Target, a phage gp6-like head-tail connector protein: MLELIKGKLKIDGNEEDTVIQLLIDGAKEALLGSGVPESEKALYKIAVITHVLLNYENQDKSLNVPALKQSLEITILQLRDYNNGDNHESK

Starting design, a 72-residue minibinder: SFSEEELKELKRKLKSVGILINYLDWFLRMLEEIAESGEGSEEIRELKEEVEEVKEEMKEKYDNLKEMIESN

Here is the predicted structure of the unmutated complex.
């Protein structure tokens, strides 16, 4: 995950590794506080990465911050649906 | 048949799933951009495949919601 995020941010050295790892850990804590525990689900990985990008790239004008925040919120809600086990798939 | 309130919630859910699909498409394009830099290429390939699977799941959910709304 760290190297993927560095690739997006175009960071070549390791000087930012501690900061980025703190953002990853902070994203996981924020997601847990929103009712989303850590998992191997793709949507969970996406949510962590997006949360990091929003907190690191906040000054990056190439990101559509309002759209990413909305998408992250929807992703959190979908992840909560998976984890609650009370998803009723009415047939 | 669905109540007016139930139909409103189905339409809201349909819109949200549509937004999520577009977001997954954006995320796939971002992963391709990172792959061009040569970093984390095996991790990127695995994640792309996983994201494509979730996108197909969400497209199925979108179609099911649309059918439920249209059959009302």

The site is mostly helical. Target residues Ile46, Ile49, Thr50, Leu68 and Ser71 form its middle, with Leu4, Lys8 and Asp12 toward one end and Ile74, Gln78 and Tyr82 toward the other. The binder covers it with two helices joined by a loop. Nothing here was tested at the bench: every structure and every effect on binding is a model's prediction. Each variant edits the running best, which is initially the starting design.

The first variant is Leu20Val/Glu39Tyr. Binder Leu20 rests on the target's Ile74 and Gln78, while Glu39, in the loop, sits near the like-charged target Asp12. The modelled interaction gets weaker. Tyr39 lies against Gly7 and hydrogen bonds to Asp12, but Val20 only grazes the target, and binder Glu57 and Met58 lose their hold on Tyr82 and Gln78. The shorter valine may loosen that end more than the loop can repay.

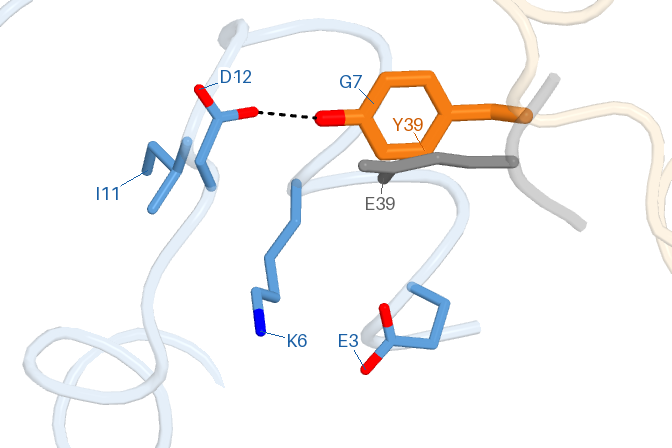
Glu39Tyr near Gly7 and Asp12, with the old side chain in gray, the new one in orange and target residues in blue. These views use one predicted model apiece and draw its polar contacts as dashes; only those that persist from model to model count as bonds in the text.

Glu50Leu/Glu57Arg replaces two acids on the second helix. Glu50 forms a salt bridge with the target's Lys45, and Glu57 leans on and hydrogen bonds to its Tyr82. This variant is far less likely to bind, by the model, which finds no reliable placement for it. Leucine cannot pair with lysine, and arginine reverses the charge beside Tyr82; either could be responsible.

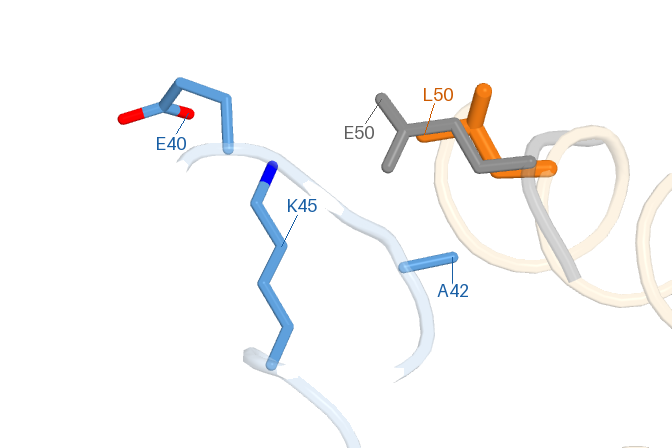
Glu50Leu with target residues Glu40, Ala42 and Lys45.

In Glu43Asp/Val51Glu, the original Glu43 hydrogen bonds to the backbone of target Met1 and touches Leu4, while Val51 sits on Ile46. Predicted binding is much weaker, and the pose is uncertain. Aspartate may be too short to reach Met1, and a charge against greasy Ile46 is probably costly.

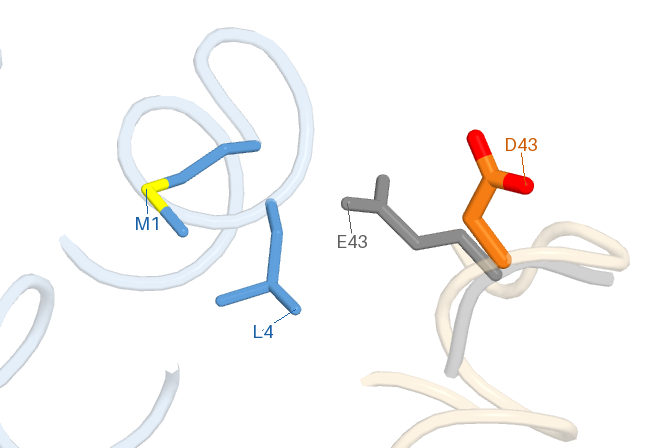
Glu43Asp near target Met1 and Leu4, with the variant laid onto the earlier design's pose.

Phe27Met/Val51Trp alters two neighbors of the target's Ile46, with Phe27 also covering Ile49. The modelled interaction weakens sharply, leaving no trustworthy arrangement of the two proteins. Methionine lacks the ring's flat face, and tryptophan may be too big for a valine's space.

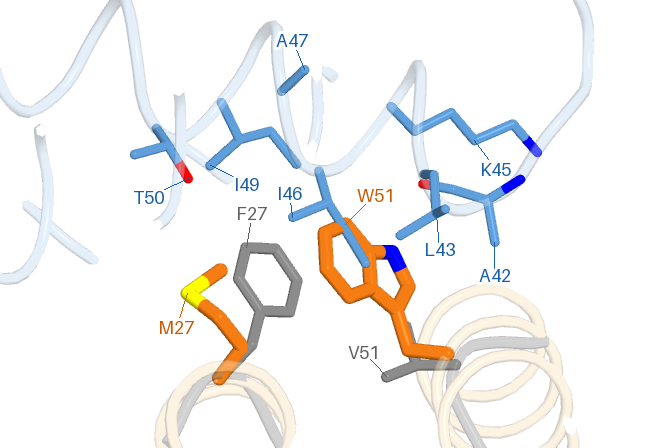
Val51Trp and Phe27Met around target Ile46, Ile49 and Thr50, with the variant laid onto the earlier design's pose.

Phe27Asp/Glu39Gln swaps the ring on target Ile46 and Ile49 for an acid and neutralizes the loop charge near Asp12. The design is predicted to bind far more weakly, and it does not dock convincingly. Burying a carboxylate against isoleucines likely outweighs any relief from repulsion in the loop.

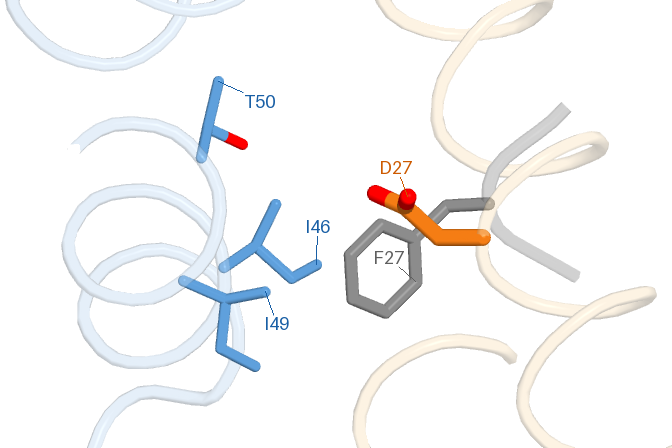
Phe27Asp with target Ile46, Ile49 and Thr50.

Next comes Ile34Val/Glu43Arg. Binder Ile34 nestles against the target's Leu4, Gly7 and Lys8, near where Glu43 meets the Met1 backbone. By the model, binding becomes much less likely, and no clear pose emerges. Valine offers less surface, and arginine cannot accept a hydrogen bond as glutamate does, so both edits may loosen this end.

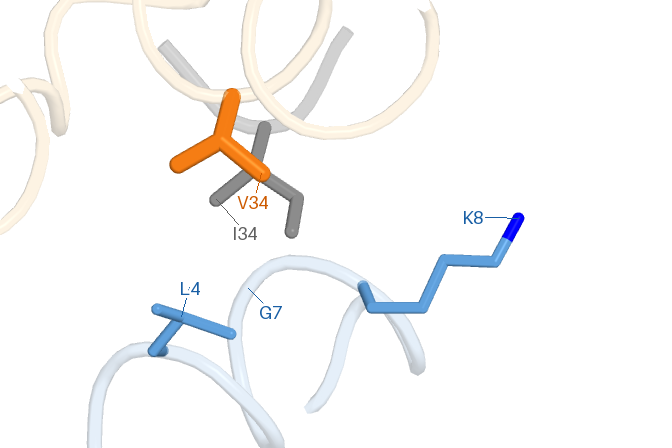
Ile34Val beside target Leu4, Gly7 and Lys8, with the variant laid onto the earlier design's pose.

Leu20Val/Phe27Glu shortens the residue on target Ile74 and Gln78 and replaces the ring on Ile46 and Ile49. The modelled interaction gets far weaker, with no dependable pose. Val20 appeared earlier in a variant that stayed docked, which points to the charge at position 27 as the larger problem.

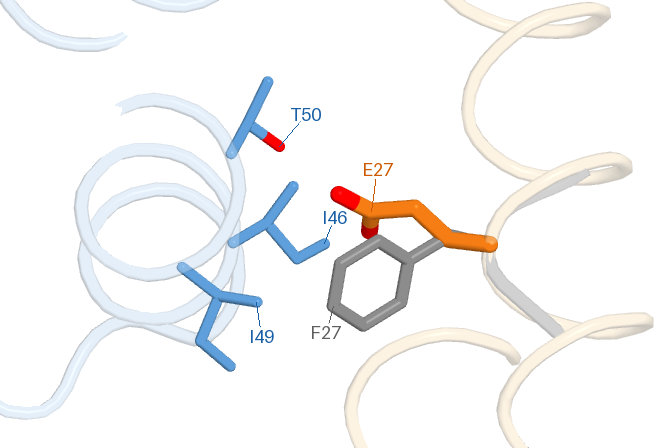
Phe27Glu beside target Ile46, Ile49 and Thr50, with the variant laid onto the earlier design's pose.

Phe27Leu/Val51Ala keeps both side chains over the target's Ile46 hydrophobic but makes them smaller. This variant is predicted to bind much more weakly, and its position on the target is unresolved. Being nonpolar is apparently not enough: trimming both residues probably leaves a gap.

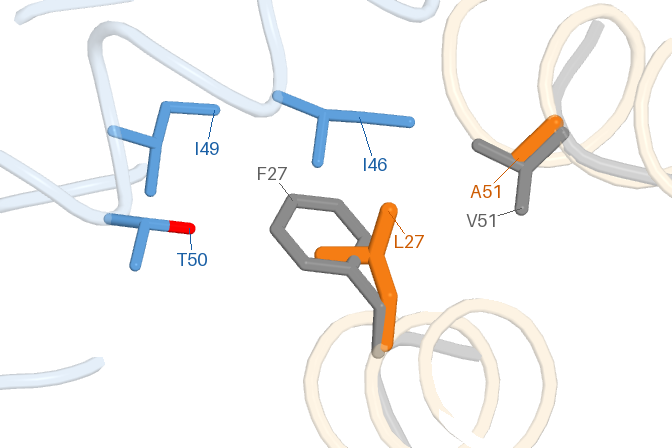
Phe27Leu and Val51Ala with target Ile46, Ile49 and Thr50.

Ser16Asn/Val51Thr changes a serine that touches target Ile74 and the valine on Ile46. The modelled interaction gets stronger, and this becomes the running best. Asn16 and Thr51 keep the same partners, so the contacts do not explain the gain. Threonine does share valine's size and branched shape, which may be why it fits.

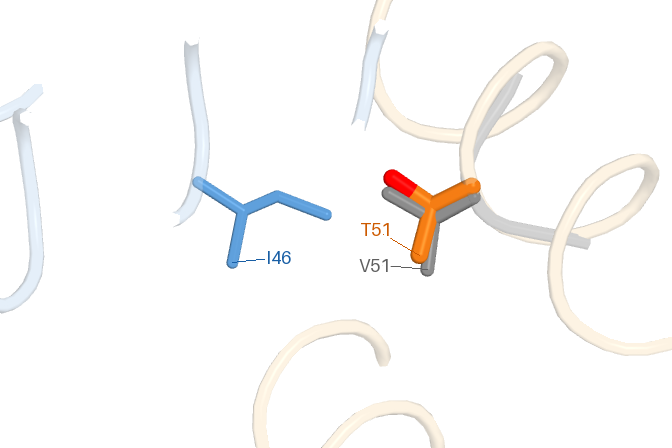
Val51Thr against target Ile46.

On that new background comes Asn16Tyr/Tyr23Met. Asn16 touches the target's Ile74, while Tyr23 spreads across Ile46, Thr50, Leu68 and Ser71 and hydrogen bonds to Thr50. The result is far less likely to bind, by the model. Tyr16 stays on Ile74, but Met23 retains only Ile46 and Ser71. Binder Lys13 gains a salt bridge to Asp81 and Leu47 reaches Ala42, yet these seem not to make up for the missing ring.

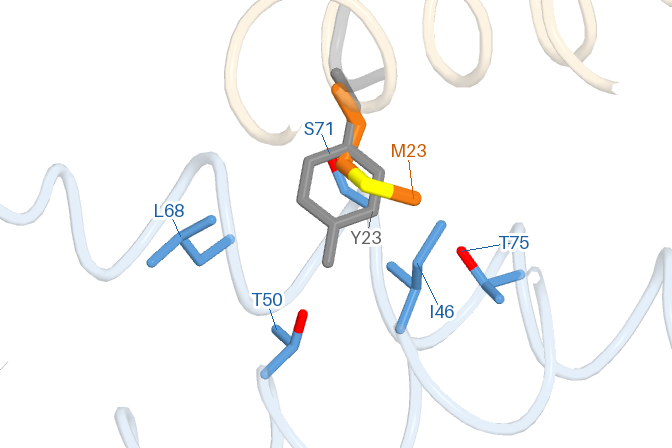
Tyr23Met among target Ile46, Thr50, Leu68 and Ser71.

Leu24Phe/Trp26Phe enlarges a leucine that only brushes target Leu43 and Ile46, and shrinks a tryptophan lying on Leu63 and Leu68. Predicted binding weakens greatly. Phe24 now presses on Leu43 and Ile46, and binder Ile19 and Leu20 pick up Gln70 and Thr75. However, Phe26 only skims Leu68, and binder Val54 loses Leu43. The indole's reach may be needed, or Phe24 may crowd the second helix.

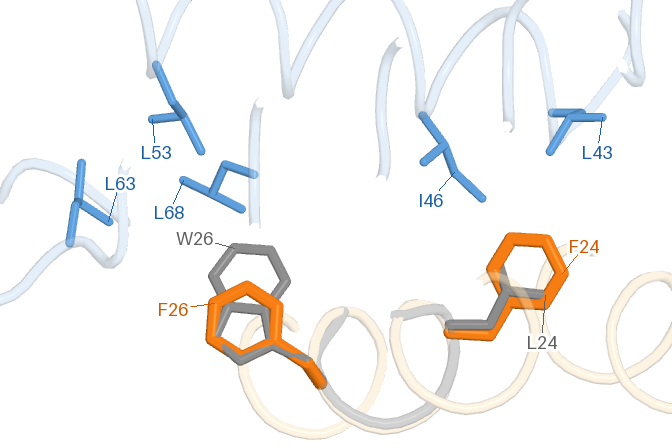
Leu24Phe and Trp26Phe with target Leu43, Ile46, Leu63 and Leu68.

Glu43Lys/Glu50Asp alters the acids that bond to the target's Met1 backbone and Lys45. The modelled interaction becomes much weaker, and the binder finds no settled place. Lysine cannot accept the backbone hydrogen bond, and aspartate, though still negative, may fall short of Lys45.

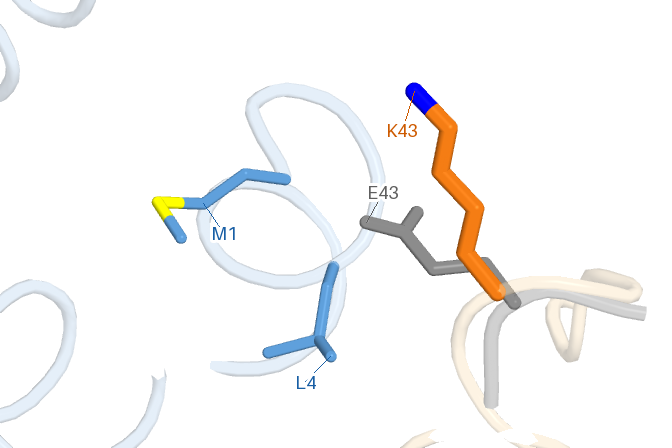
Glu43Lys near target Met1 and Leu4, with the variant laid onto the earlier design's pose.

Leu20Trp/Tyr23Phe adds bulk over target Ile74 and Gln78 and removes the hydroxyl that bonds to Thr50. By the model, this variant is much less likely to bind, and its docking is uncertain. Tryptophan may wedge the helices apart, though this pair alone cannot separate that from the loss of the hydroxyl.

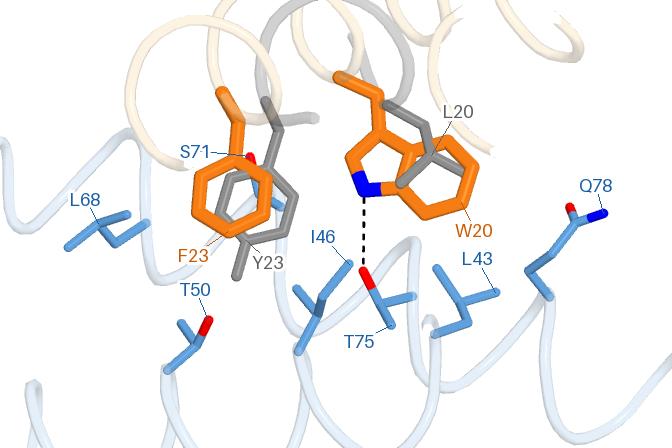
Tyr23Phe and Leu20Trp with target Ile46, Thr50, Ser71, Thr75 and Gln78.

Asn16Ile/Glu43Ala places a hydrophobic residue at the contact with target Ile74 and cuts back the acid bonded to Met1. Binding is predicted to be far weaker, with no credible pose. Isoleucine looks a reasonable partner for Ile74, so suspicion falls on the loss of Glu43, though neither edit is tested alone.

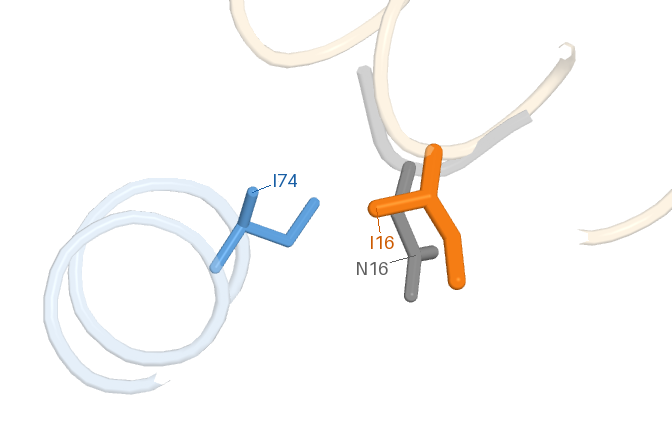
Asn16Ile beside target Ile74.

Glu50Tyr/Thr51Ser changes adjacent residues, one paired with the target's Lys45 and the other resting on Ile46. The modelled interaction gets much weaker. The binder shifts, neither new residue keeps a stable contact, and binder Lys61 loses its hydrogen bond to Gln78. The salt bridge and the threonine's methyl group may both help hold the second helix in register.

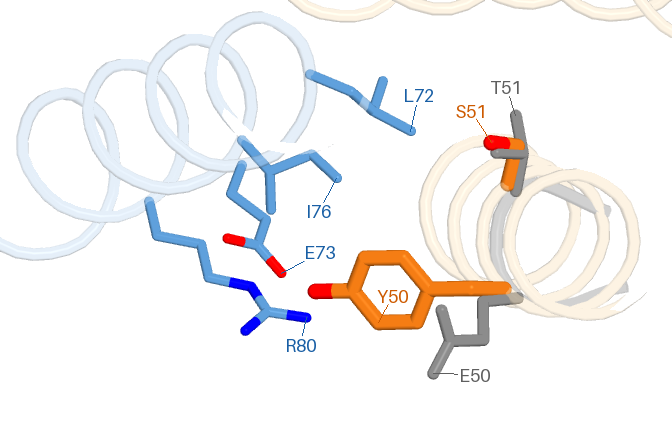
Glu50Tyr and Thr51Ser with target Leu72, Glu73, Ile76 and Arg80, with the old binder laid onto the new pose.

Asn16Tyr/Met58Phe introduces rings where asparagine meets target Ile74 and methionine meets Gln78. Predicted binding is about unchanged, and the running best stays. Tyr16 keeps Ile74, Phe58 adds Leu43 to its Gln78 contact, and binder Leu20 reaches Thr75. Meanwhile, binder Glu57 and Lys61 lose their hydrogen bonds to Tyr82 and Gln78, so added packing seems to be traded for polar contacts. That Tyr16 is tolerated here suggests Met23 drove the earlier drop.

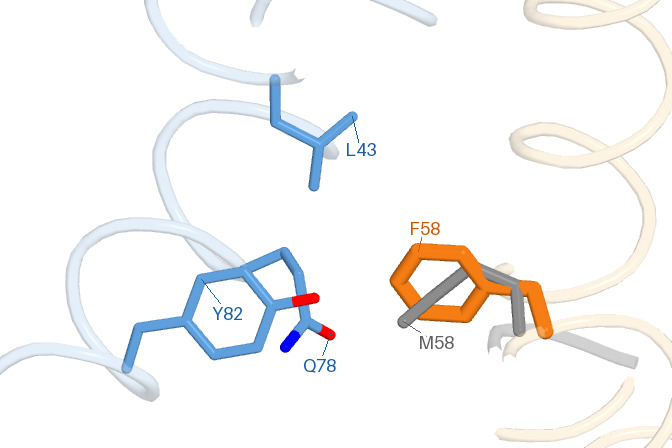
Met58Phe with target Leu43, Gln78 and Tyr82.

Tyr23Phe/Glu39Arg removes the hydroxyl bonded to target Thr50 and reverses the charge of a loop residue that has no consistent contact in the running best. The variant is predicted to bind more tightly and becomes the running best. Phe23 keeps all of tyrosine's packing partners, while Arg39 lies along Gly7 and Lys10 and forms a salt bridge with Asp12. Binder Glu43 and Leu47 gain contacts with Leu4 and Ala42, though Ile34 loses Leu4.

The new charge pair is a plausible source of the gain, but the edits are not tested separately. Since Phe23 is accepted here, Trp20 now looks the likelier cause of the Leu20Trp/Tyr23Phe result.

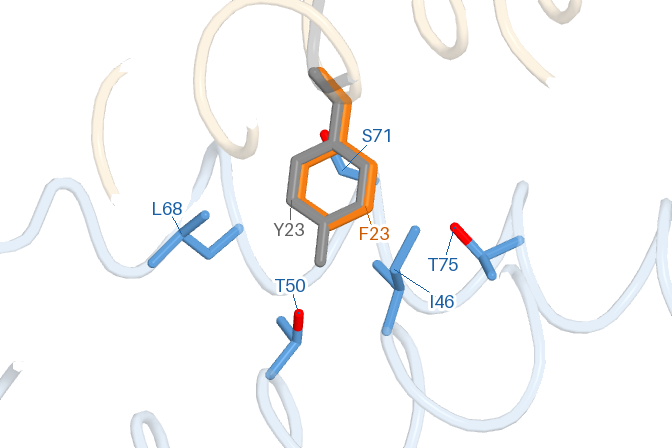
Tyr23Phe among target Ile46, Thr50, Leu68 and Ser71.

Phe27His/Glu43Gln revisits the ring on the target's Ile46 and Ile49 and the acid touching Met1 and Leu4. The modelled interaction weakens markedly. His27 stays on both isoleucines and adds hydrogen bonds to Lys8 and Thr50, but Gln43 hardly reaches Met1. The new bonds may not repay the cost of burying a polar ring, and position 43 may need its negative charge.

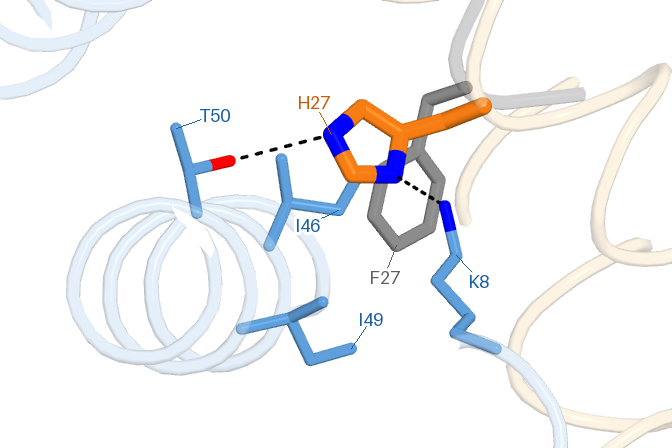
Phe27His with target Lys8, Ile46, Ile49 and Thr50.

The overall best design carries Ser16Asn/Tyr23Phe/Glu39Arg/Val51Thr. It is predicted to bind far more tightly than the starting design, and the model is confident in its interface.

Its sequence: SFSEEELKELKRKLKNVGILINFLDWFLRMLEEIAESGRGSEEIRELKEETEEVKEEMKEKYDNLKEMIESN

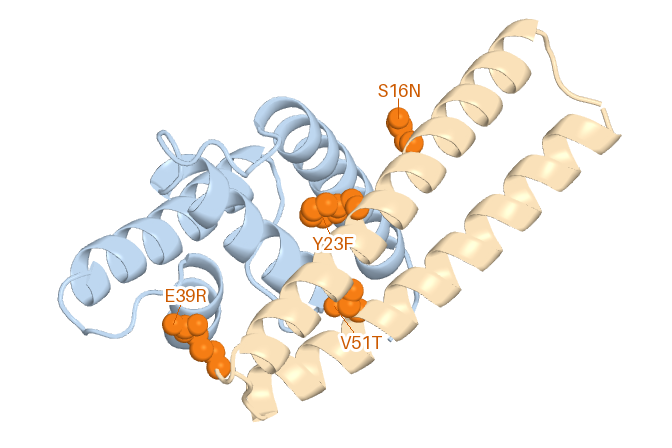
The final complex, with the target in pale blue, the binder in pale orange and side chains that differ from the start as orange spheres.

The predictions favor an aromatic center on the binder's first helix: Phe23 across the target's Ile46, Thr50, Leu68 and Ser71, Phe27 on Ile46 and Ile49, and Trp26 reaching Leu63 and Leu68. At position 23 the ring appears to matter more than the hydroxyl. Around this center, they favor a close match in size, with leucine at 20, isoleucine at 34 and a small branched residue, threonine or valine, at 51. Position 16 carries asparagine in the best design but seems more forgiving.

At the rim, the predictions favor long charged side chains: Arg39 for the target's Asp12, Glu43 for its Met1 backbone and Glu50 for its Lys45, with Glu57 and Lys61 bonding to Tyr82, Gln78 and Asp81. Every edit was made in a pair, so these individual preferences are inferences. With that limit, the predictions argue against putting charge on the Ile46 patch, shrinking the central rings, forcing tryptophan into positions 20 or 51, and replacing Glu43 or Glu50, even with aspartate.